# Shaping a nanobody against an AlpA family regulator

The target was an AlpA family phage regulatory protein from Phyllobacteriaceae, possibly one domain of it: MNATHQQDELVDEAAACRLIGGSSTPIHRSTLWRGINAGRYPKPLKISASTNRWRASELAAVIEKAAAARNEVAA

The starting binder was a nanobody of 119 residues: QVQLVESGGGLVQAGGSLRLSCAASGSIESAILVGWYRQAPGKQRELVAAILGESVTIYADSVKGRFTISRDNAKNTVYLQMNSLKPGDTAVYYCNLIDRSGDEPNRYWGQGTQVTVSS

Modelled complex:
Amino acid sequence: MNATHQQDELVDEAAACRLIGGSSTPIHRSTLWRGINAGRYPKPLKISASTNRWRASELAAVIEKAAAARNEVAA
Amino acid sequence: QVQLVESGGGLVQAGGSLRLSCAASGSIESAILVGWYRQAPGKQRELVAAILGESVTIYADSVKGRFTISRDNAKNTVYLQMNSLKPGDTAVYYCNLIDRSGDEPNRYWGQGTQVTVSS
Repeated sequence: MNATHQQDELVDEAAACRLIGGSSTPIHRSTLWRGINAGRYPKPLKISASTNRWRASELAAVIEKAAAARNEVAA
Repeated sequence: QVQLVESGGGLVQAGGSLRLSCAASGSIESAILVGWYRQAPGKQRELVAAILGESVTIYADSVKGRFTISRDNAKNTVYLQMNSLKPGDTAVYYCNLIDRSGDEPNRYWGQGTQVTVSS
């Protein structure tokens, strides 16, 4: 199995905040969790009791949806 | 405003390799996403590979193990190394960048470069 070529890499909370809000304007962690609870952002995978990770593909989909809504006339 | 220019496309035999380059007119270091999409005739544009943030990579299942995306921030360039090419990889390949310098993300596309894989 070629794990280095698998579909989804996992990112930590700080990276999720930066990816949703922008590299220079990350969202606050409280905003991330409010969005998760409201269904706007993907729920994390719990790797351990104190460790959360997000699938890169799911975060990319949120970013692409936001960019498409701005730059596309027909969605 | 960022301009993207693709190069490196062309005609190649099945099993061959090509390396696509995408030169950006500005820094790509702060981009939320840089990537490659492709569109074959009669099909929808599909994600091929992307780098999310600095180093997190995403690949379509159809290209895993054959294609490698990379970036060189010093040259403001994104690469797609395409190995073991198949006729099904024939498409126009588009460079894509998503950046957020204000309130909303902005998506930029290149003009595309044709890749044709002959059997």

The site took in the target's helical residues Leu19 to Gly21 and one side of the helix from Ala56 to Ala67, along with loop residues near both ends of the chain. Numbering is sequential along each chain, and every mutation belongs to the nanobody. All the structures and binding changes we will see were computed, not measured in the lab.

We began with a design that the model could not place reliably on the target. Each variant was built on the current lead, the best design up to that point, and compared with it.

## The three binding loops

Given Ile32Leu in CDR1 and Glu104Gly in CDR3, the model expected greatly improved binding. A defined complex appeared, with Leu32 against the target's Ile63 and the backbone of Gly104 hydrogen bonded to the target's Arg70. Leucine suits a nonpolar neighbour, and glycine may have let the loop bend toward the arginine, though we cannot divide the credit. This became the current lead.

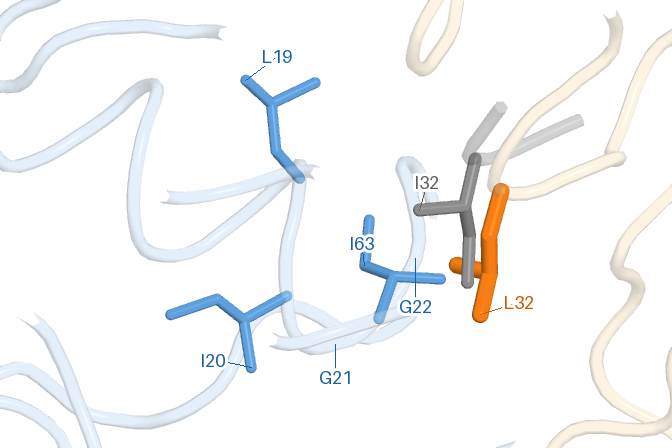
Ile32Leu near the target's Leu19, Ile20 and Ile63, with the old side chain gray, the new one orange and target residues blue. The close-ups each come from a single predicted structure, whose polar contacts are dashed; the text counts only contacts that most of the models share.

As a variant of that lead, Leu52Phe with Tyr59Phe, both in CDR2, was predicted to bind about equally well. Leu52 had rested on the target's Leu19, Leu59 and Ala60, and phenylalanine added Ile63. Phe59 lost the tyrosine's packing and backbone hydrogen bond with the target's His5. The binder's Pro105 gained a backbone bond to Arg70, while its Val56 and Ile58 lost some packing. Gains and losses may have cancelled, and we kept the lead.

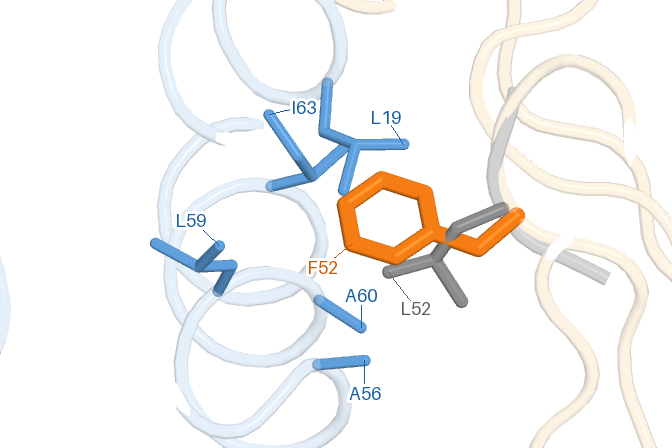
Leu52Phe among the target's Leu19, Leu59, Ala60 and Ile63.

The computed effect of Tyr59Phe with Gly102Arg was neutral. Position 59 again left the target's His5, this time settling against Gln7. In CDR3, Gly102 had only grazed the target's Arg70, and arginine found no lasting partner. The His5 contact therefore looked dispensable, and neither mutation was kept.

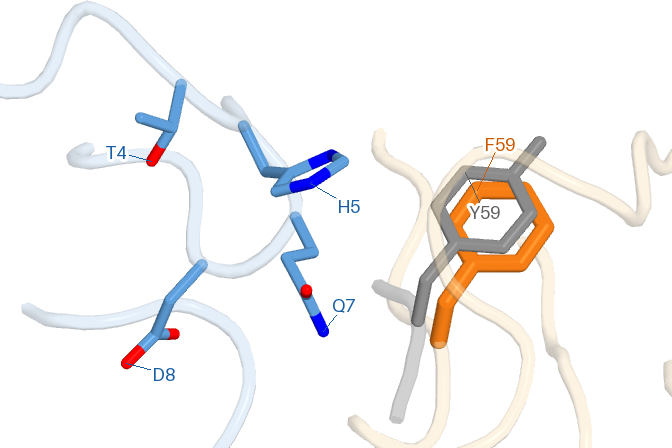
Tyr59Phe beside the target's His5, Gln7 and Asp8.

Leu33His with Gly104Ser weakened predicted binding, and the complex became uncertain. Leu33, in CDR1, had lightly touched the target's Ala60 and Glu64, while Gly104 had bonded to Arg70. A polar ring might fit poorly there, or serine might restrict a turn that glycine allowed. The lead stood.

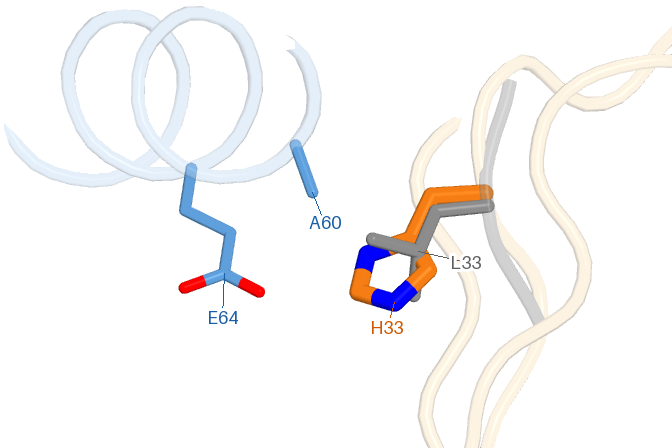
Leu33His near the target's Ala60 and Glu64.

## CDR2 and the surface around Ala56

Introduced into the current lead, Val56Asn with Thr57Lys produced a loss in predicted binding. Val56 had covered the target's Glu9, Val11 and Leu19. Asparagine hydrogen bonded to Glu9 but gave up both hydrophobic partners, and Lys57, like the threonine before it, only skimmed the surface. Despite small gains elsewhere, the binder's Arg107 also lost its salt bridge to the target's Glu64. One new hydrogen bond apparently could not repay all that, so we dropped the pair.

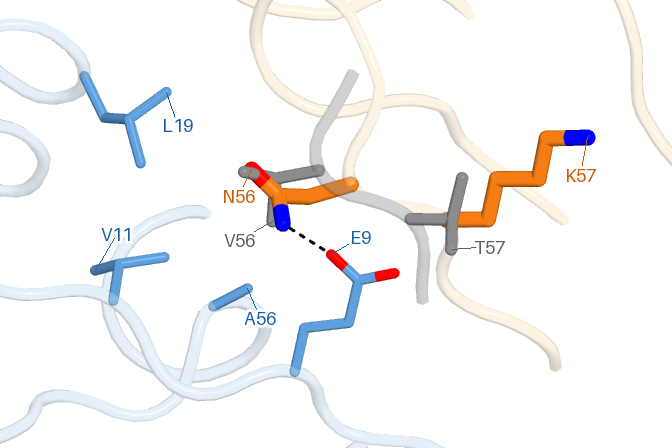
Val56Asn and Thr57Lys near the target's Glu9, Val11 and Leu19.

After Leu52Ile, Asp103Glu and Pro105Lys, modelled binding deteriorated. Isoleucine, which branches close to the backbone, traded the target's Leu59 for Ala56 and Ile63. Glu103 lost the aspartate's faint contact with the target's Arg70, and Lys105 lay on Ala66 and Ala67 as proline had. These modest shifts identified no single cause, and none of the three was retained.

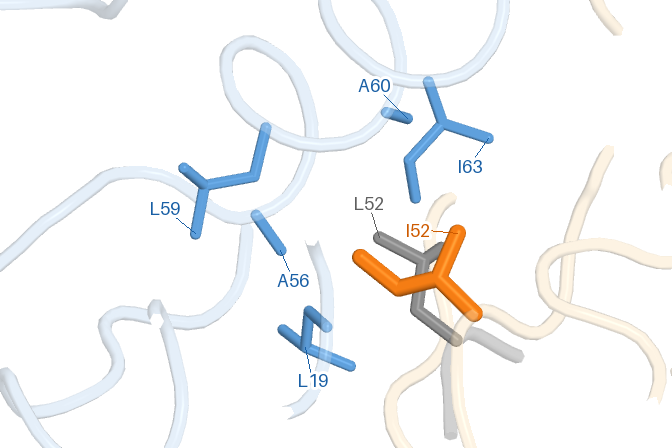
Leu52Ile among the target's Leu19, Ala56, Leu59 and Ile63.

Given Ile58Val alone, the model expected improved binding. Isoleucine had touched the target's His5, Ala56 and Ser57, and valine, one carbon smaller, kept only the latter two. Notice that the better design touched less here. Perhaps the shorter side chain sat more comfortably against the helix, although the contacts did not establish that. Val58 joined the lead.

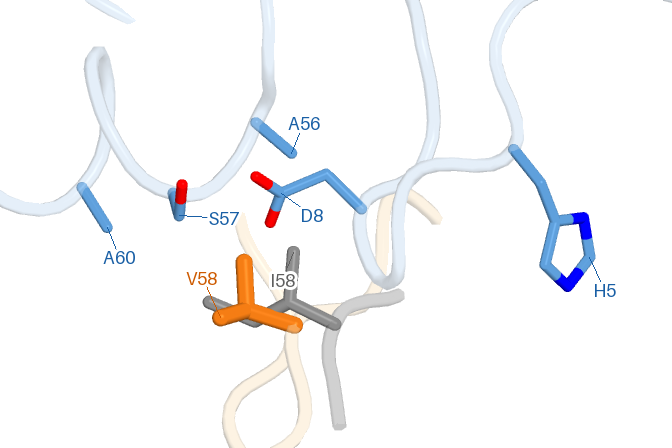
Ile58Val beside the target's His5, Ala56 and Ser57.

As a variant of this new lead, Val58Gln was a much weaker predicted binder. Glutamine still reached the target's Ser57 but no longer covered Ala56. With valine ahead of isoleucine and far ahead of glutamine, we could infer a preference for a compact, nonpolar side chain. Valine stayed.

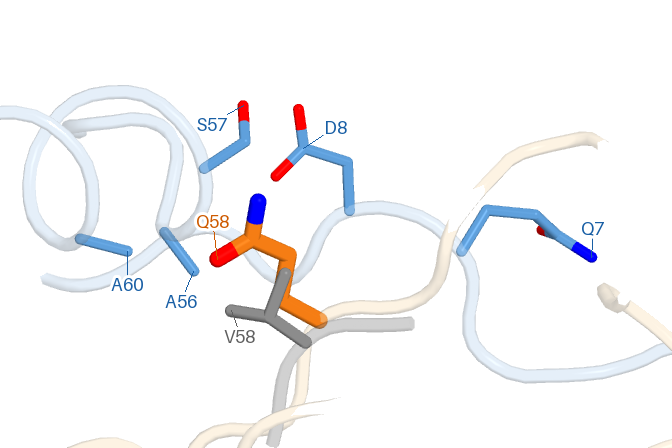
Val58Gln beside the target's Ala56, Ser57 and Ala60.

## CDR1 and CDR3 along the Ile63 helix

The effect of Pro105Val with Arg107Gln on predicted binding was neutral. Valine preserved proline's packing on the target's Ala66 and Ala67 and added a backbone hydrogen bond to Arg70. Gln107 exchanged the arginine's salt bridge with Glu64 for contact with Ala67, while the binder's framework residue Tyr37 came to rest on Glu64. The trade seemed even, and the lead was unchanged.

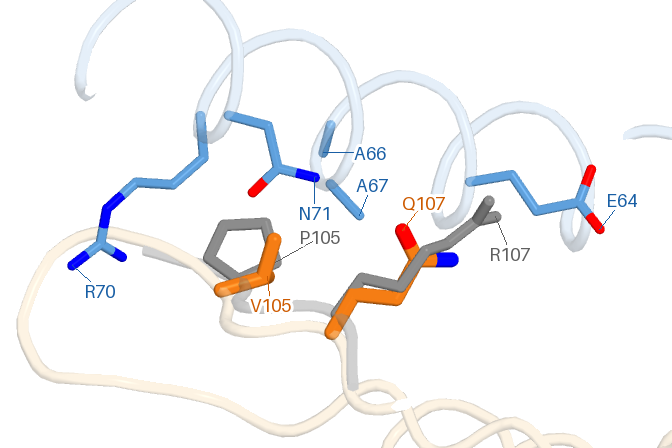
Pro105Val and Arg107Gln near the target's Glu64, Ala66, Ala67 and Arg70.

Leu32Tyr with Leu52Ile sharply weakened predicted binding and left no trustworthy complex. In the lead, both leucines met the target's Ile63, and Leu52 also touched Leu19, Leu59 and Ala60. A bulky ring at one position or altered branching at the other could have spoiled this shared patch. Both leucines remained.

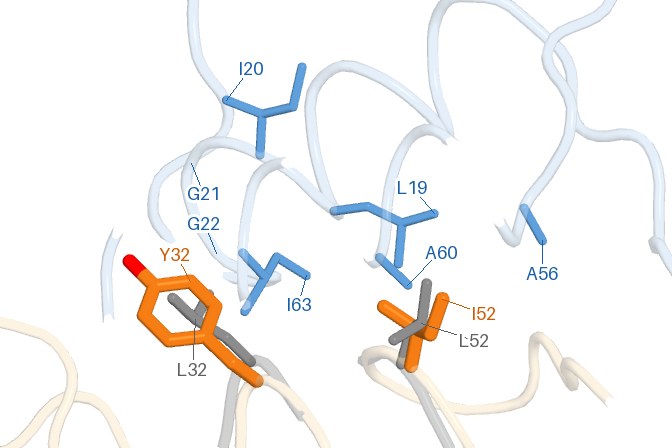
Leu52Ile and Leu32Tyr around the target's Leu19, Ile20, Ala60 and Ile63.

Introduced into the current lead, Asn106Asp produced no net change in computed binding. This CDR3 asparagine had no stable partner, whereas aspartate formed a salt bridge with the target's Arg70. Why no gain? An exposed ion pair often barely repays the cost of shedding water, which may have applied here. The mutation was not kept.

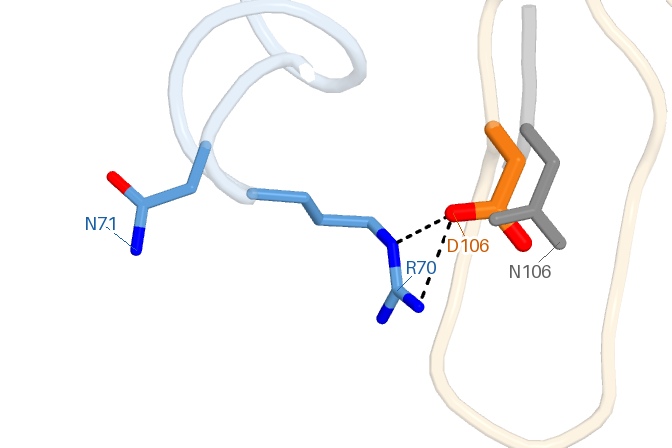
Asn106Asp beside the target's Arg70 and Asn71.

After Leu32Gln and Arg100Ala, predicted binding remained comparable. Glutamine kept leucine's contact with the target's Ile63, added Gly22 and hydrogen bonded to the backbone of Leu19 and Ile20. Position 100, in CDR3, was marginal with either side chain. Meanwhile the binder's Leu52 lost the target's Leu59, and its Val56 lost Leu19. Position 32 could evidently accept a polar group with backbone partners, but the lead stood.

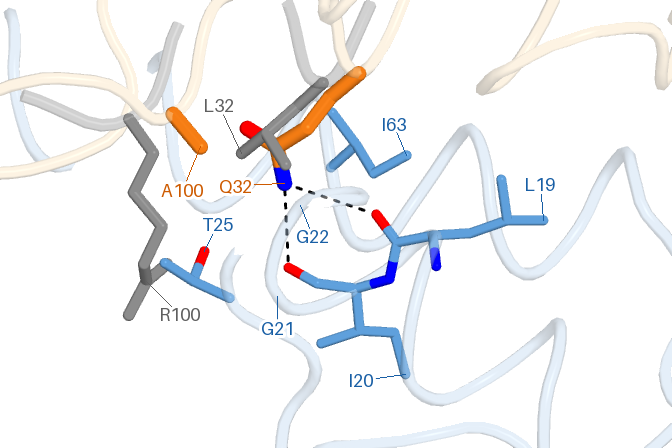
Leu32Gln and Arg100Ala near the target's Leu19, Ile20, Gly22 and Ile63.

Given Ile98Gly and Arg100Val, the model expected greatly diminished binding and could no longer settle on a complex. Ile98, in CDR3, had spanned the target's Ile63, Glu64 and Ala67, while Arg100 only brushed Ile20, Gly21 and Thr25. Since alanine had been tolerated at 100, removing the side chain at 98 was the likelier cause, though it was not tested alone. We discarded the pair.

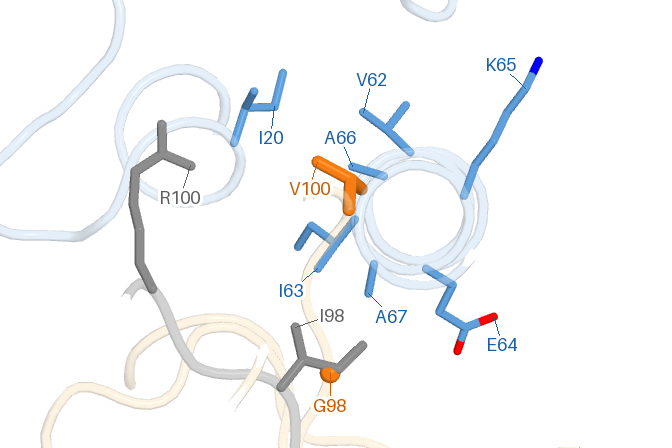
Arg100Val and Ile98Gly, overlaid on the lead's pose, near the target's Ile20, Ile63, Glu64 and Ala67.

As a variant of the current lead, the combination of Leu33Met, Ser101Glu and Pro105Val was a stronger predicted binder. Flexible methionine packed on the target's Ala60, Ile63 and Glu64, where leucine had hardly reached. Glu101 just touched the target's Arg70, where serine had no regular contact, and Val105 again combined alanine packing with a backbone bond to that arginine. Fuller coverage of the helix plausibly helped, but the gain belonged to the trio, and all three were carried forward.

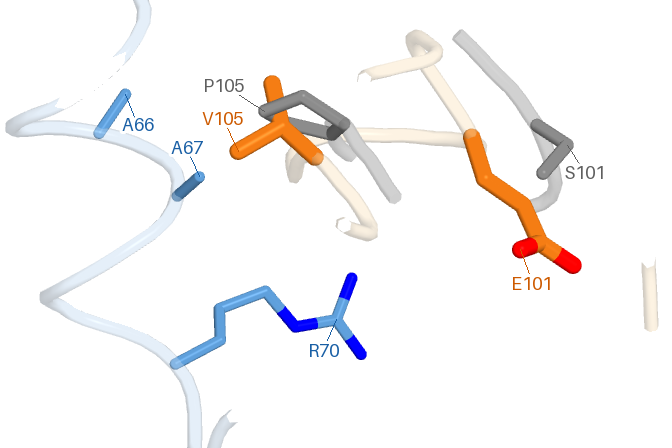
Pro105Val and Ser101Glu near the target's Ala66, Ala67 and Arg70.

The predicted effect of Ile98Met with Asp99Arg was an improvement. Methionine met the same target residues as isoleucine, namely Ile63, Glu64 and Ala67. Position 99 had no consistent contact before or after, and the binder's Met33 lost its contact with Glu64. The contacts did not explain this gain. Both mutations entered the lead.

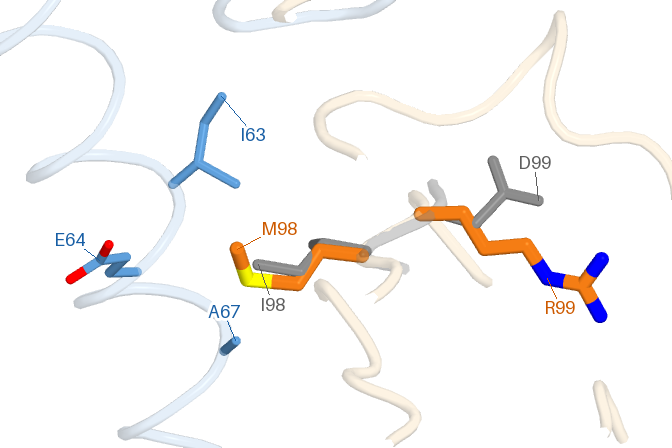
Ile98Met and Asp99Arg near the target's Ile63, Glu64 and Ala67.

## The hydrophobic patch and the target's tail

Leu52Ile with Tyr108Ile greatly weakened predicted binding. Ile52 picked up the target's Ala56 but lost Leu59 and Ile63. In CDR3, Tyr108 had lain against Val73 in the target's tail, and isoleucine did not hold that contact. Either loss of packing could have mattered, and we kept the lead.

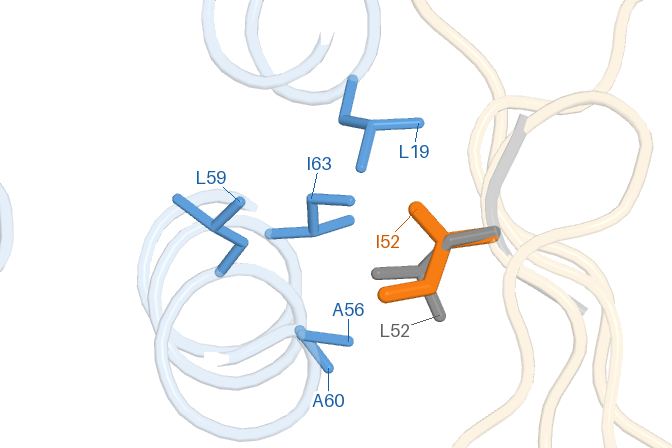
Leu52Ile among the target's Leu19, Ala56, Leu59 and Ile63.

Introduced into the current lead, Leu52Glu with Arg107Lys produced a large loss in predicted binding, with no dependable placement. Leu52 had sat among the target's Leu19, Leu59, Ala60 and Ile63, while Arg107 by then leaned on Glu72. Burying a carboxylate among nonpolar groups is costly, which made glutamate the natural suspect, without clearing lysine. Neither was adopted.

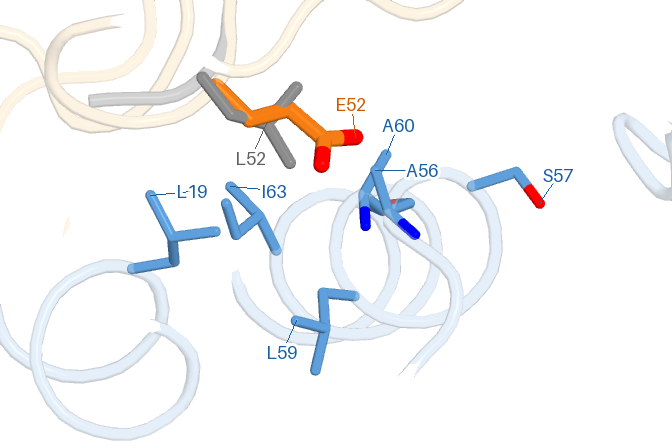
Leu52Glu, overlaid on the lead's pose, among the target's Leu19, Leu59, Ala60 and Ile63.

After Leu32Phe, Ser55Leu and Tyr108Phe, modelled binding deteriorated badly, and the pose was again uncertain. Leu32 had contacted the target's Ile63, Ser55 in CDR2 had skimmed Glu9, and Tyr108 had met Val73. As with tyrosine earlier, a ring at 32 may have been too bulky, though both rings came with other mutations. The lead stayed.

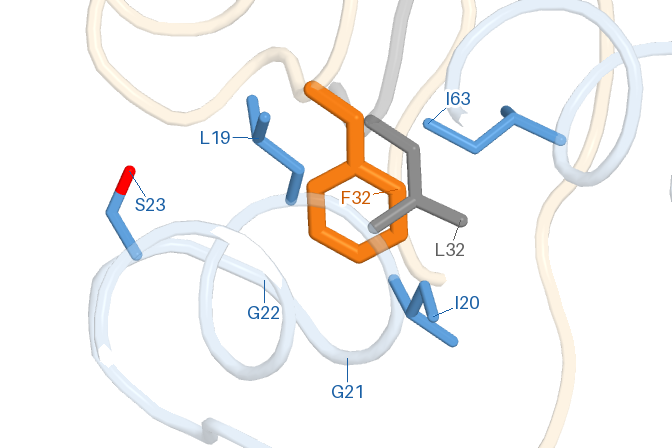
Leu32Phe near the target's Leu19, Ile20, Gly22 and Ile63.

Given Val105Met, Arg107Lys and Tyr108Ser, the model expected greatly diminished binding. Met105 stayed on the target's Ala66 and Ala67, but Lys107 shifted from Glu72 to Ala67, and Ser108 lost Val73. Elsewhere, the binder's Met33 replaced its Tyr37 against the target's Glu64, and its Lys64 touched Gln7. Letting go of the tail was a plausible cause, and these mutations were set aside.

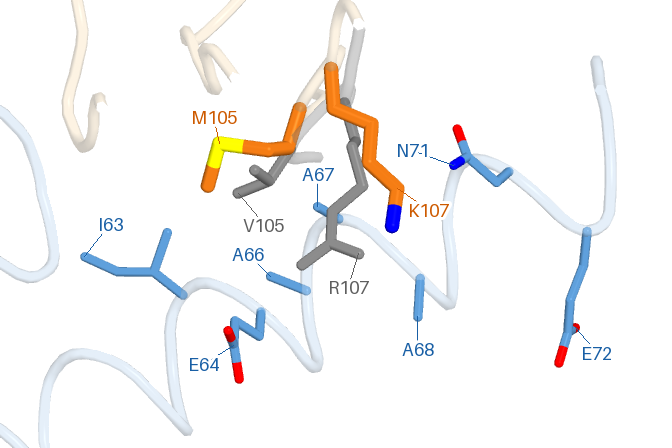
Val105Met and Arg107Lys near the target's Ala66, Ala67 and Glu72.

## What this target wants

The best design overall carried Ile32Leu, Leu33Met, Ile58Val, Ile98Met, Asp99Arg, Ser101Glu, Glu104Gly and Pro105Val. It had a confidently modelled interface and far better predicted binding than the start.

Its sequence was: QVQLVESGGGLVQAGGSLRLSCAASGSIESALMVGWYRQAPGKQRELVAAILGESVTVYADSVKGRFTISRDNAKNTVYLQMNSLKPGDTAVYYCNLMRREGDGVNRYWGQGTQVTVSS

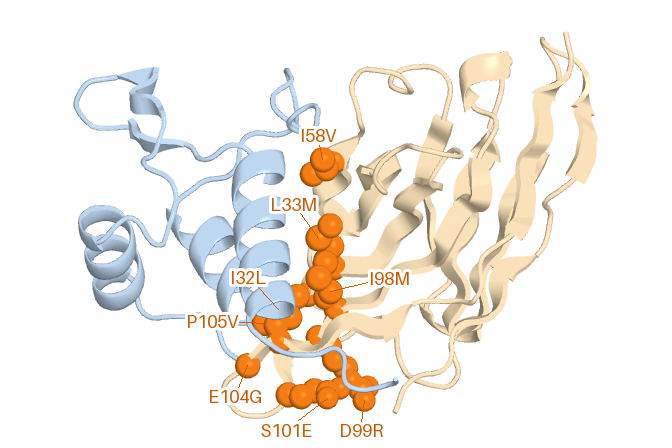
The final complex, with the target pale blue, the binder pale orange and side chains that differ from the start as orange spheres.

Above all, the predictions favored nonpolar cover around the target's Ile63, supplied by the binder's Leu32, Met33, Leu52 and Met98. Leu52 also reached the target's Leu19, Leu59 and Ala60. Glutamine at 32 and phenylalanine at 52 were tolerated in paired mutations. Around that core, the predictions favored binder valines: Val56 on the target's Val11 and Leu19, Val58 on Ala56 and Ser57, and Val105 on Ala66 and Ala67. Position 58 gave the cleanest evidence, because it was changed alone.

At the rim, the favored design placed Tyr108 on the target's Val73 and hydrogen bonded Tyr37 to Glu64, Thr57 to Glu9, Arg100 to the backbone of Ile20 and Gly21, and its own backbone at Glu101 to Arg70. It also kept the flexible Gly104. Adding a salt bridge to Arg70 brought no predicted benefit.

The predictions argued most directly against glutamine at binder position 58. More tentatively, since these came in combinations, they disfavored rings at 32, histidine at 33, isoleucine or a negative charge at 52, asparagine at 56, glycine at 98, long side chains at 105, lysine at 107 and replacing Tyr108.